Client: The target is the EKC/KEOPS complex subunit CGI121 from Agaricomycetes: METFTFPQFSRERSTVHAALFTNVSNAGALRKRIIDAAGMEGEAGERERDAVNFAFIDARLITSRLHLQTAIYHAILAESQNSLRTRTVHSEVLWMLNPTNNITEALRRYGVSDKTASVIVVSMDGATSDKMAAAVTGALSPFGALDTVTDWAAVKKYHKLNGEAGIEKGGRTAVDRVVVSIVAMKNVMS

The starting design is a 63-residue minibinder: MTESQKRDARVVQRFREKYGGSNLMSYIRKFLRGDGEGDEAYEEFLEIRRAVLRLLFGTDADF

Backbone model:
């Protein structure tokens, strides 16, 4: 499990936990639980929303710790400025990762699907690894496993990097630098 | 703002003035295609990348 410290934010957002799970077997049930919790009423609905109060990210689309950190920082910054494009700071991470401004596309691409086998869980409210493991059935793995988990072809496809000479020359390092920069610079040129 | 932050802000502003209104991917593809300015264009990209990341995180860390 990784811990990211952001001292420039409020105490509630200064520490973020991220865990990589591999061999995930409950992705379909998790996806349904997230959707159901969003619409569930009453105290039971509040408990369900709390039980899944994380960002669940398809780990195949994350190229590095910096890639993930940049999206998290950008999402927290948007929350602090009351400028979220999505409903929550957690869904905002998914939106920040996607190279377009389409919210539905971001959630579909970077969120959990029925076939997702590797998930990054992000908590911005001090949740322990035990709480994360209660939501995700899989193997807690070190972030070094991204070397084999990341689907570089899918990342290149979504960022339209196929056929670029600089990508062919620079390989995975160039891909990571580009996707990190796209996240960091989202809306800078507008 | 610190002096470092002011410097990074000027780098970002100069970039916006030079490429403002352009699609971000169009700029990125320019240096990826190696349009005869390889090392110099790549160094410009790295400078912008560092400035944006430093401003985003509010730190002087290396990127």
């Amino acid at each position: 499990m990784e811990t990211f410290t952001f001292p420039q934010f409020s105490r509630e957002r200064s520490t973020v936990h991220a865990a990589l799970f591999t061999n995930v077997s409950n992705a379909g049930a998790l996806r349904k639980r997230i959707i159901d919790a969003a619409g569930m009423e009453g105290e039971a609905g509040e408990r369900e929303r709390d039980a899944v109060n994380f960002a669940f990210i398809d780990a195949r689309l994350i190229t590095s710790r910096l890639h993930l950190q940049t999206a998290i920082y950008h999402a927290i910054l948007a929350e602090s400025q009351n400028s979220l494009r999505t409903r929550t700071v957690h869904s905002e991470v998914l939106w920040m990762l996607n190279p377009t401004n389409n919210i539905t596309e971001a959630l579909r691409r970077y969120g959990v699907s029925d076939k997702t086998a590797s998930v990054i869980v992000v908590s911005m409210d001090g949740a322990t690894s035990d709480k994360m493991a209660a939501a995700v059935t899989g193997a807690l793995s070190p972030f070094g496993a991204l070397d084999t988990v990341t689907d570089w072809a899918a990342v290149k496809k979504y960022h339209k990097l196929n056929g670029e000479a600089g990508i062919e020359k620079g390989g995975r390092t160039a891909v990571d630098r580009v996707v990190v920069s796209i996240v960091a610079m989202k809306n800078v040129m507008s | 703002m610190t002096e470092s932050q002011k410097r990074d802000a000027r780098v970002v502003q100069r970039f916006r003035e030079k490429y403002g209104g352009s699609n971000l991917m169009s700029y990125i593809r320019k240096f990826l295609r190696g349009d005869g300015e390889g090392d110099e264009a790549y160094e410009e990209f790295l400078e912008i990348r560092r400035a944006v990341l430093r401003l985003l995180f509010g730190t002087d860390a290396d990127f």

Where do they meet?

Consultant: The binder's three helices cover a largely helical site, including the target's hydrophobic Val178, Ile182, Ala184 and Met185 and a patch around its Leu66 and Tyr73. All structures and binding effects here are computed, not measured.

Client: With the start as the incumbent, what does R16F/I28W do?

Consultant: It is predicted to diminish binding greatly. Binder Arg16, in helix 1, originally hydrogen-bonds to the backbone of target Val188, while Ile28, in helix 2, rests against target Val178 and Ile182. The variant has no reliable placement, so a lost bond and crowding by tryptophan are only possible explanations.

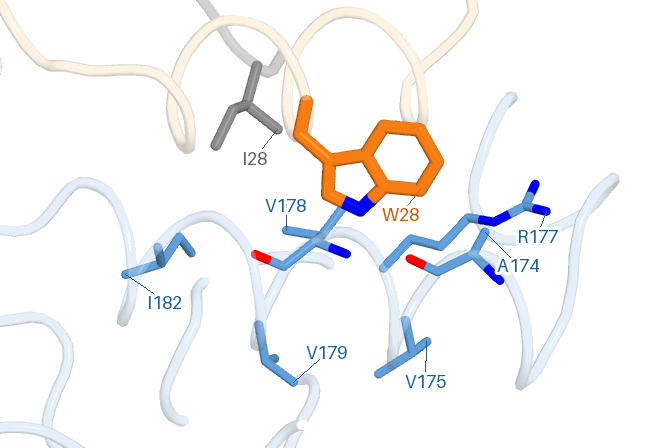
I28W is overlaid on the earlier pose near target Val178 and Ile182, with the old side chain gray, the new orange and the target blue. Dashes in these pictures mark polar contacts in a single prediction; the description keeps to bonds found in a majority of the models.

Client: And N23D/I28K?

Consultant: This pair is predicted to diminish binding. Binder loop residue 23 loses its faint touch on target Met189. Lys28 hydrogen-bonds to the backbone of target His159 but lies among the target's Leu161, Val178 and Ile182, where burying a charge may be costly.

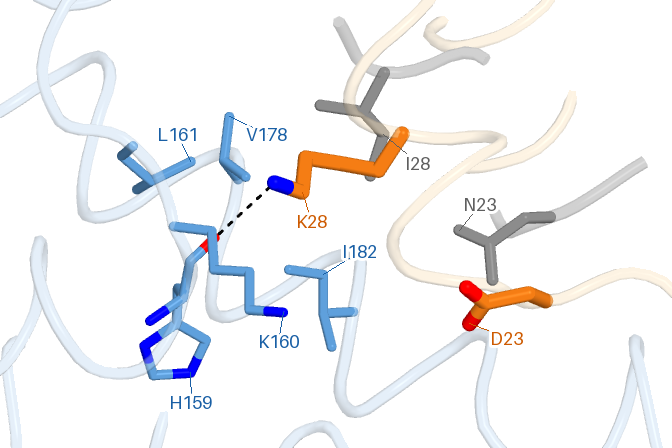
N23D/I28K is shown with target His159, Leu161, Val178 and Ile182.

Client: What about L53N, in helix 3?

Consultant: That mutation alone is predicted to diminish binding sharply. Binder Leu53 covers target Val180 and Ala184, and with asparagine no dependable pose emerges. A polar amide probably suits this nonpolar patch poorly.

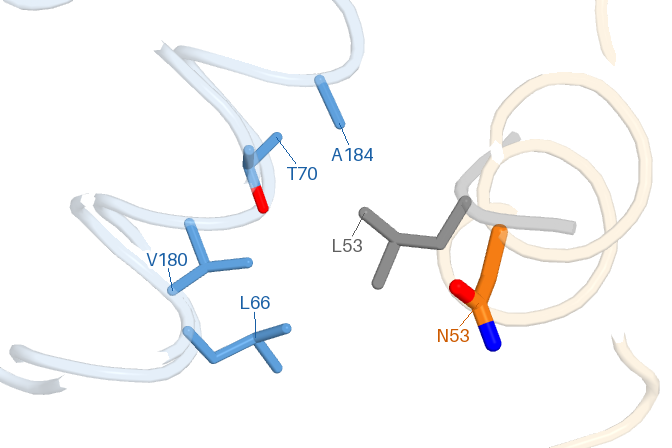
L53N appears beside target Val180 and Ala184.

Client: How does I48Y/F63I fare?

Consultant: Predicted binding diminishes. Binder Tyr48, in helix 3, keeps target Met185 and adds Val188, while the terminal residue 63 stays on target Leu66. However, the binder shifts, losing hydrogen bonds to the target backbone at Val188 and Gly166. The larger ring may be responsible, though neither mutation is isolated.

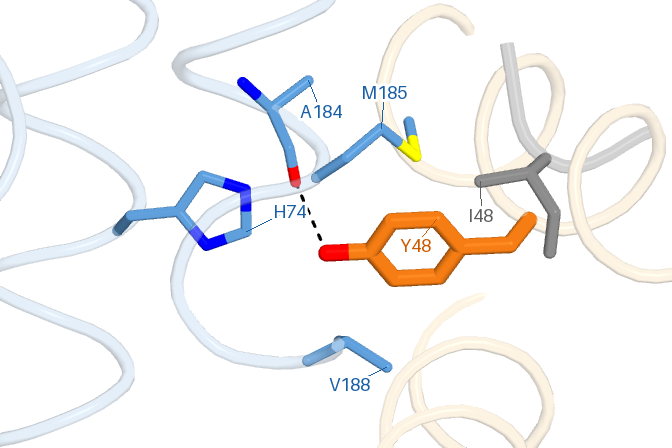
I48Y is shown near target Met185 and Val188, with the old binder overlaid on the new pose.

Client: What happens with F57I?

Consultant: It is predicted to diminish binding. Binder Phe57, in helix 3, lies against target Leu66, Gln69, Thr70 and Tyr73, and its backbone bonds to Gln8. Isoleucine may fit that surface less well, but the variant's placement is too uncertain to tell.

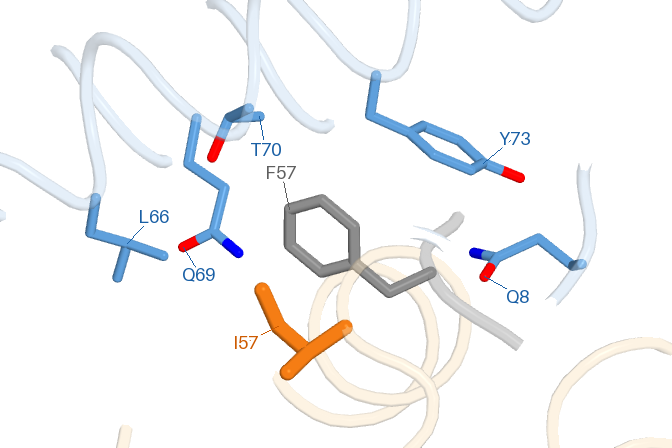
F57I is drawn among target Gln8, Leu66, Gln69, Thr70 and Tyr73.

Client: And L46G, in the same helix?

Consultant: Predicted binding is essentially unchanged, so the incumbent stays. Binder Leu46 leans on target Arg177, which glycine only grazes, suggesting that this contact contributes little.

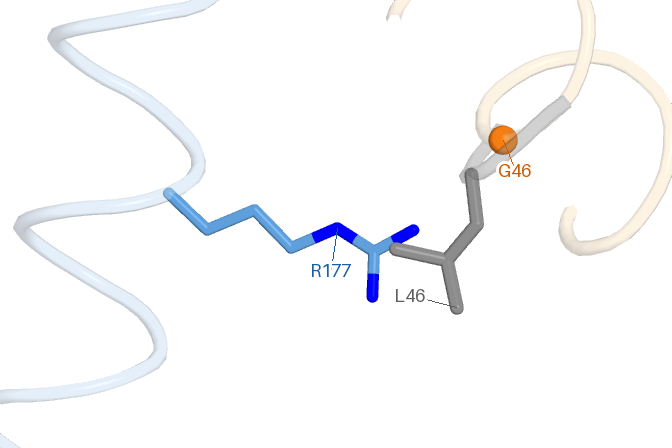
L46G is shown beside target Arg177.

Client: What does F45D/L53D do?

Consultant: Binding is predicted to diminish severely. In the incumbent's helix 3, Phe45 meets target Ser181 and Leu53 meets target Val180 and Ala184. No trustworthy pose remains. Burying carboxylates is probably costly, consistent with L53N, although Asp45's share is unknown.

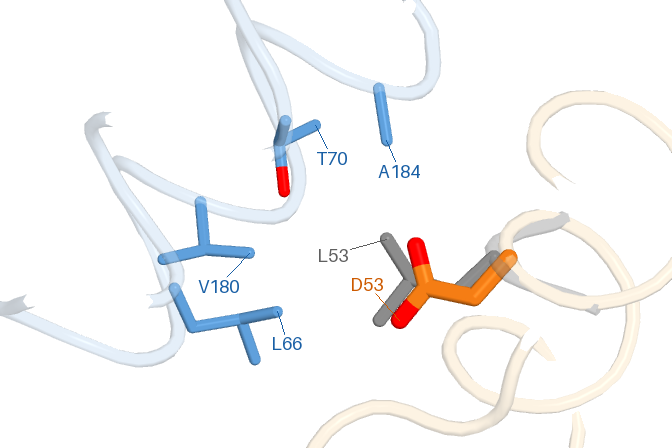
L53D is overlaid on the earlier pose near target Val180 and Ala184.

Client: And R49Y/F57I?

Consultant: Together they are predicted to diminish binding greatly. Binder Arg49, in helix 3, originally lies against target Arg177, and Phe57 against the target's Leu66 patch; the new contacts cannot be assigned. Since F57I alone costs less, tyrosine at 49 appears to add harm.

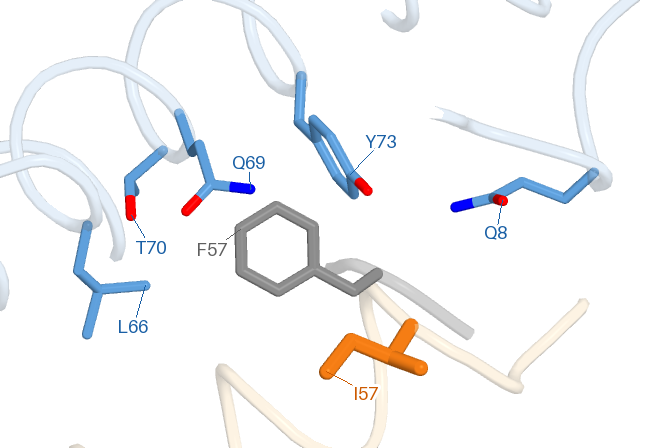
F57I is overlaid on the earlier pose beside target Leu66, Gln69, Thr70 and Tyr73.

Client: How about I28L/F57K?

Consultant: This variant is predicted to diminish binding. Binder Leu28 keeps target Ile182 but loses Val178, and Lys57 only brushes target Leu66 and Gln69. The binder also shifts. Thinner packing at either position could explain the decline.

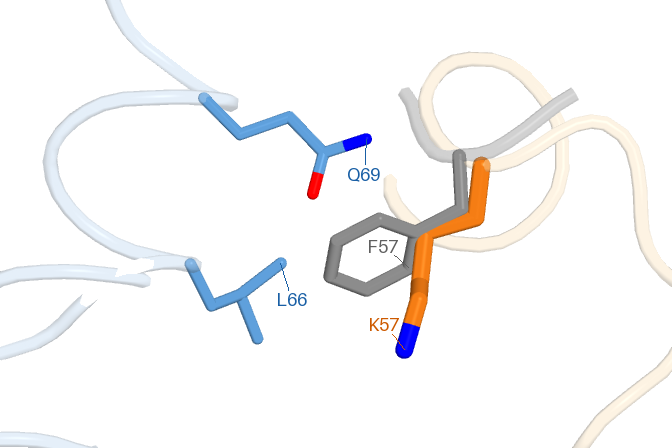
F57K appears near target Leu66 and Gln69, with the old binder overlaid on the new pose.

Client: What comes of L32V/V52I?

Consultant: Predicted binding holds about level, and the start remains the incumbent. Binder Val32, in helix 2, loses target Val178 but retains Glu164, Ile167 and the backbone bond to Gly166. In helix 3, Ile52 keeps target Ala184 and trades Met185 for Val188. These modest hydrophobic exchanges seem tolerated together.

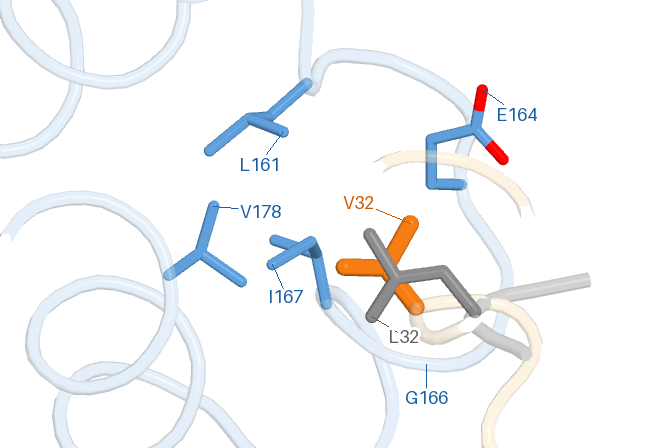
L32V is drawn with target Glu164, Gly166, Ile167 and Val178.

Client: And L56V/F57R?

Consultant: It is predicted to boost binding greatly and becomes the incumbent. Binder Leu56 lies on target His74 and Ala184, whereas Val56 takes over Phe57's former partners, target Gln69, Thr70 and Tyr73, and its backbone hydrogen-bonds to Gln69. Arg57 keeps only target Leu66. Valine may thus make the ring dispensable, but the credit belongs to the pair.

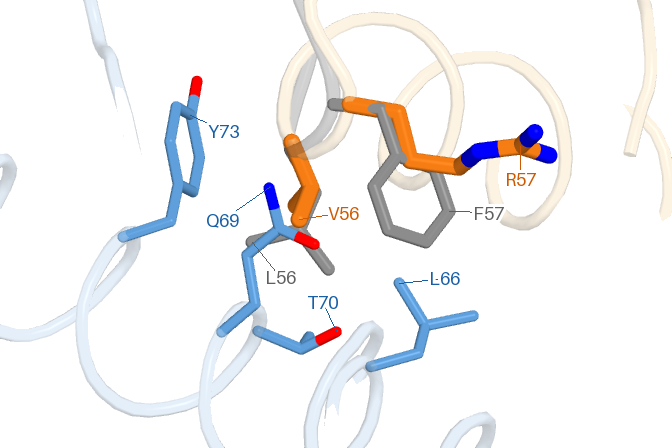
L56V/F57R is shown against target Leu66, Gln69, Thr70 and Tyr73, with the old binder overlaid on the new pose.

Client: From there, what does R29Q/L32I do?

Consultant: These helix 2 mutations are predicted to boost binding, and both carry forward. Binder residue 29 gives up its salt bridge to target Glu164, leaving no stable contact. Ile32 keeps target Glu164 and Val178 but loses Gly166 and Ile167. The contacts do not explain the gain.

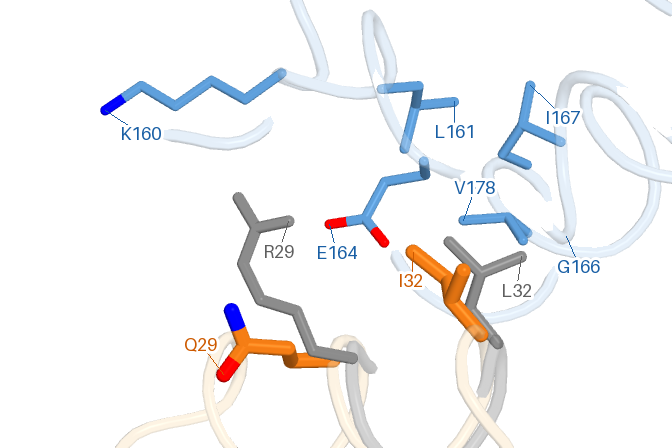
R29Q/L32I appears with target Glu164, Gly166, Ile167 and Val178.

Client: What about Q13I/I28L?

Consultant: Predicted binding diminishes steeply. Binder residue 13, in helix 1, has no lasting target contact in either form. Leu28 keeps target Ile182 but loses Ser181, and binder Met25 comes off Ile182. Both variants containing I28L fare worse, hinting that isoleucine's branching matters, although Q13I may contribute.

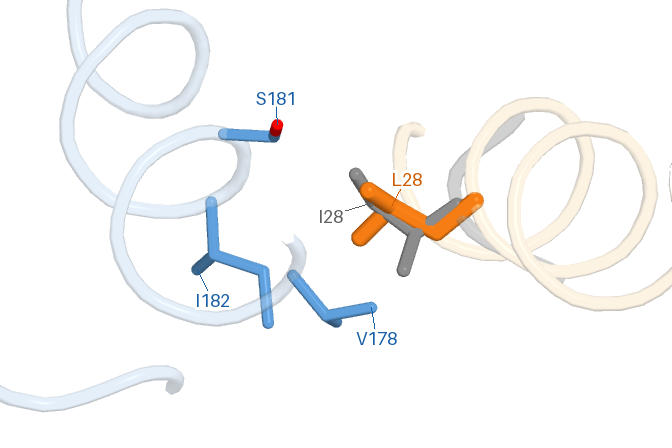
I28L is shown beside target Val178, Ser181 and Ile182.

Client: And S22Y/R49Q?

Consultant: The pair is predicted to diminish binding greatly. Binder loop residue 22 just skims target Met189 either way. Gln49 preserves the hydrogen bond to target Ser181 and the contact with Met185, while removing a positive charge near target Arg177. That looks harmless, so the contacts leave this loss unexplained.

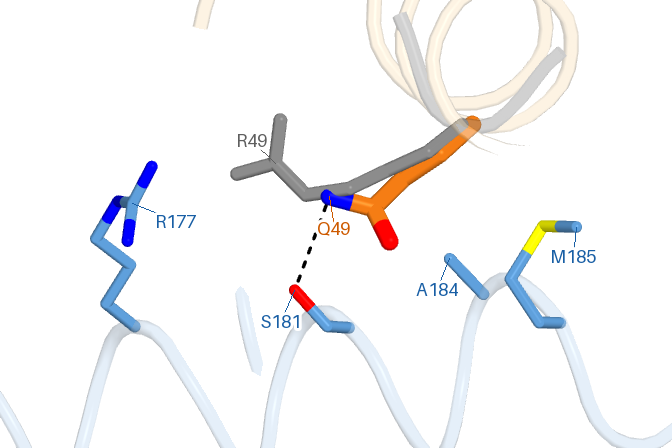
R49Q is drawn with target Arg177, Ser181 and Met185.

Client: How does I48A fare?

Consultant: It is predicted to boost binding and joins the incumbent. Binder Ile48 presses on target Met185, which alanine hardly reaches. A small, helix-favoring residue may let its neighbors settle better, which would also fit the decline in the Tyr48 variant.

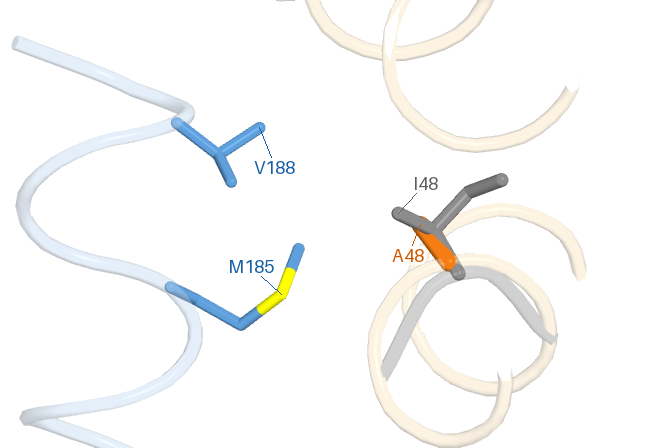
I48A appears near target Met185 and Val188.

Client: And I28E/A48R?

Consultant: Binding is predicted to diminish sharply. Binder Glu28 gains a hydrogen bond to target Ser181 but puts a charge beside hydrophobic Ile182, which also loses contact with binder Leu24. Arg48, like alanine, scarcely meets target Met185. Glutamate burial is a plausible cause, though arginine may share the blame.

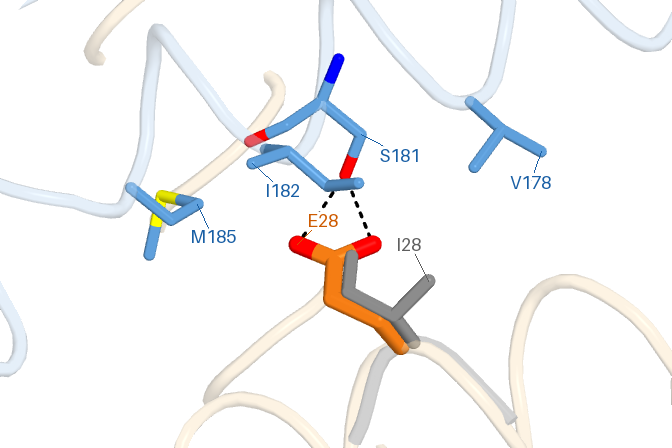
I28E is shown among target Val178, Ser181, Ile182 and Met185.

Client: Which design comes out best overall?

Consultant: The one carrying R29Q/L32I/I48A/L56V/F57R, predicted to bind far better than the start, with a confidently modelled interface: MTESQKRDARVVQRFREKYGGSNLMSYIQKFIRGDGEGDEAYEEFLEARRAVLRLVRGTDADF

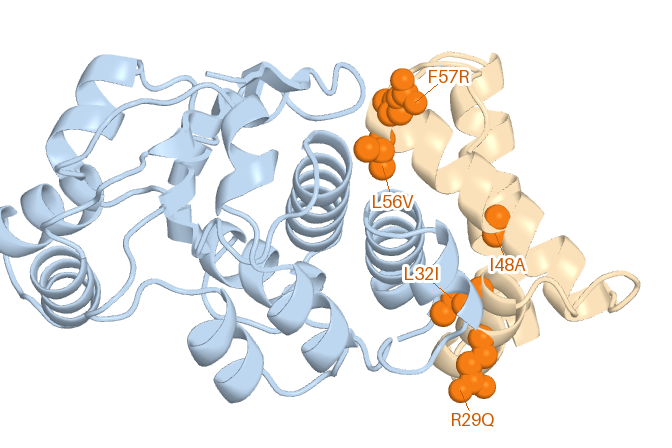
The final complex shows the target in pale blue and the binder in pale orange, with side chains that differ from the start as orange spheres.

Client: So what does this target want from a binder?

Consultant: The predictions favor a hydrophobic center: binder Phe15, Leu24 and Phe45 on target Met185 and Met189, Ile28 on target Ile182, and Leu53 on target Val180 and Ala184. Around it, they favor binder Val56 paired with Arg57 along the target's Leu66 to Tyr73 stretch, Gln29 paired with Ile32, a small residue at 48, and keeping Arg49, which bonds to target Ser181.

They disfavor polar residues at binder position 53 and isoleucine at 57 alongside Leu56. On the less certain evidence of paired mutations, they also disfavor bulk at 48, replacing Arg49, and charged, larger or differently branched side chains at 28.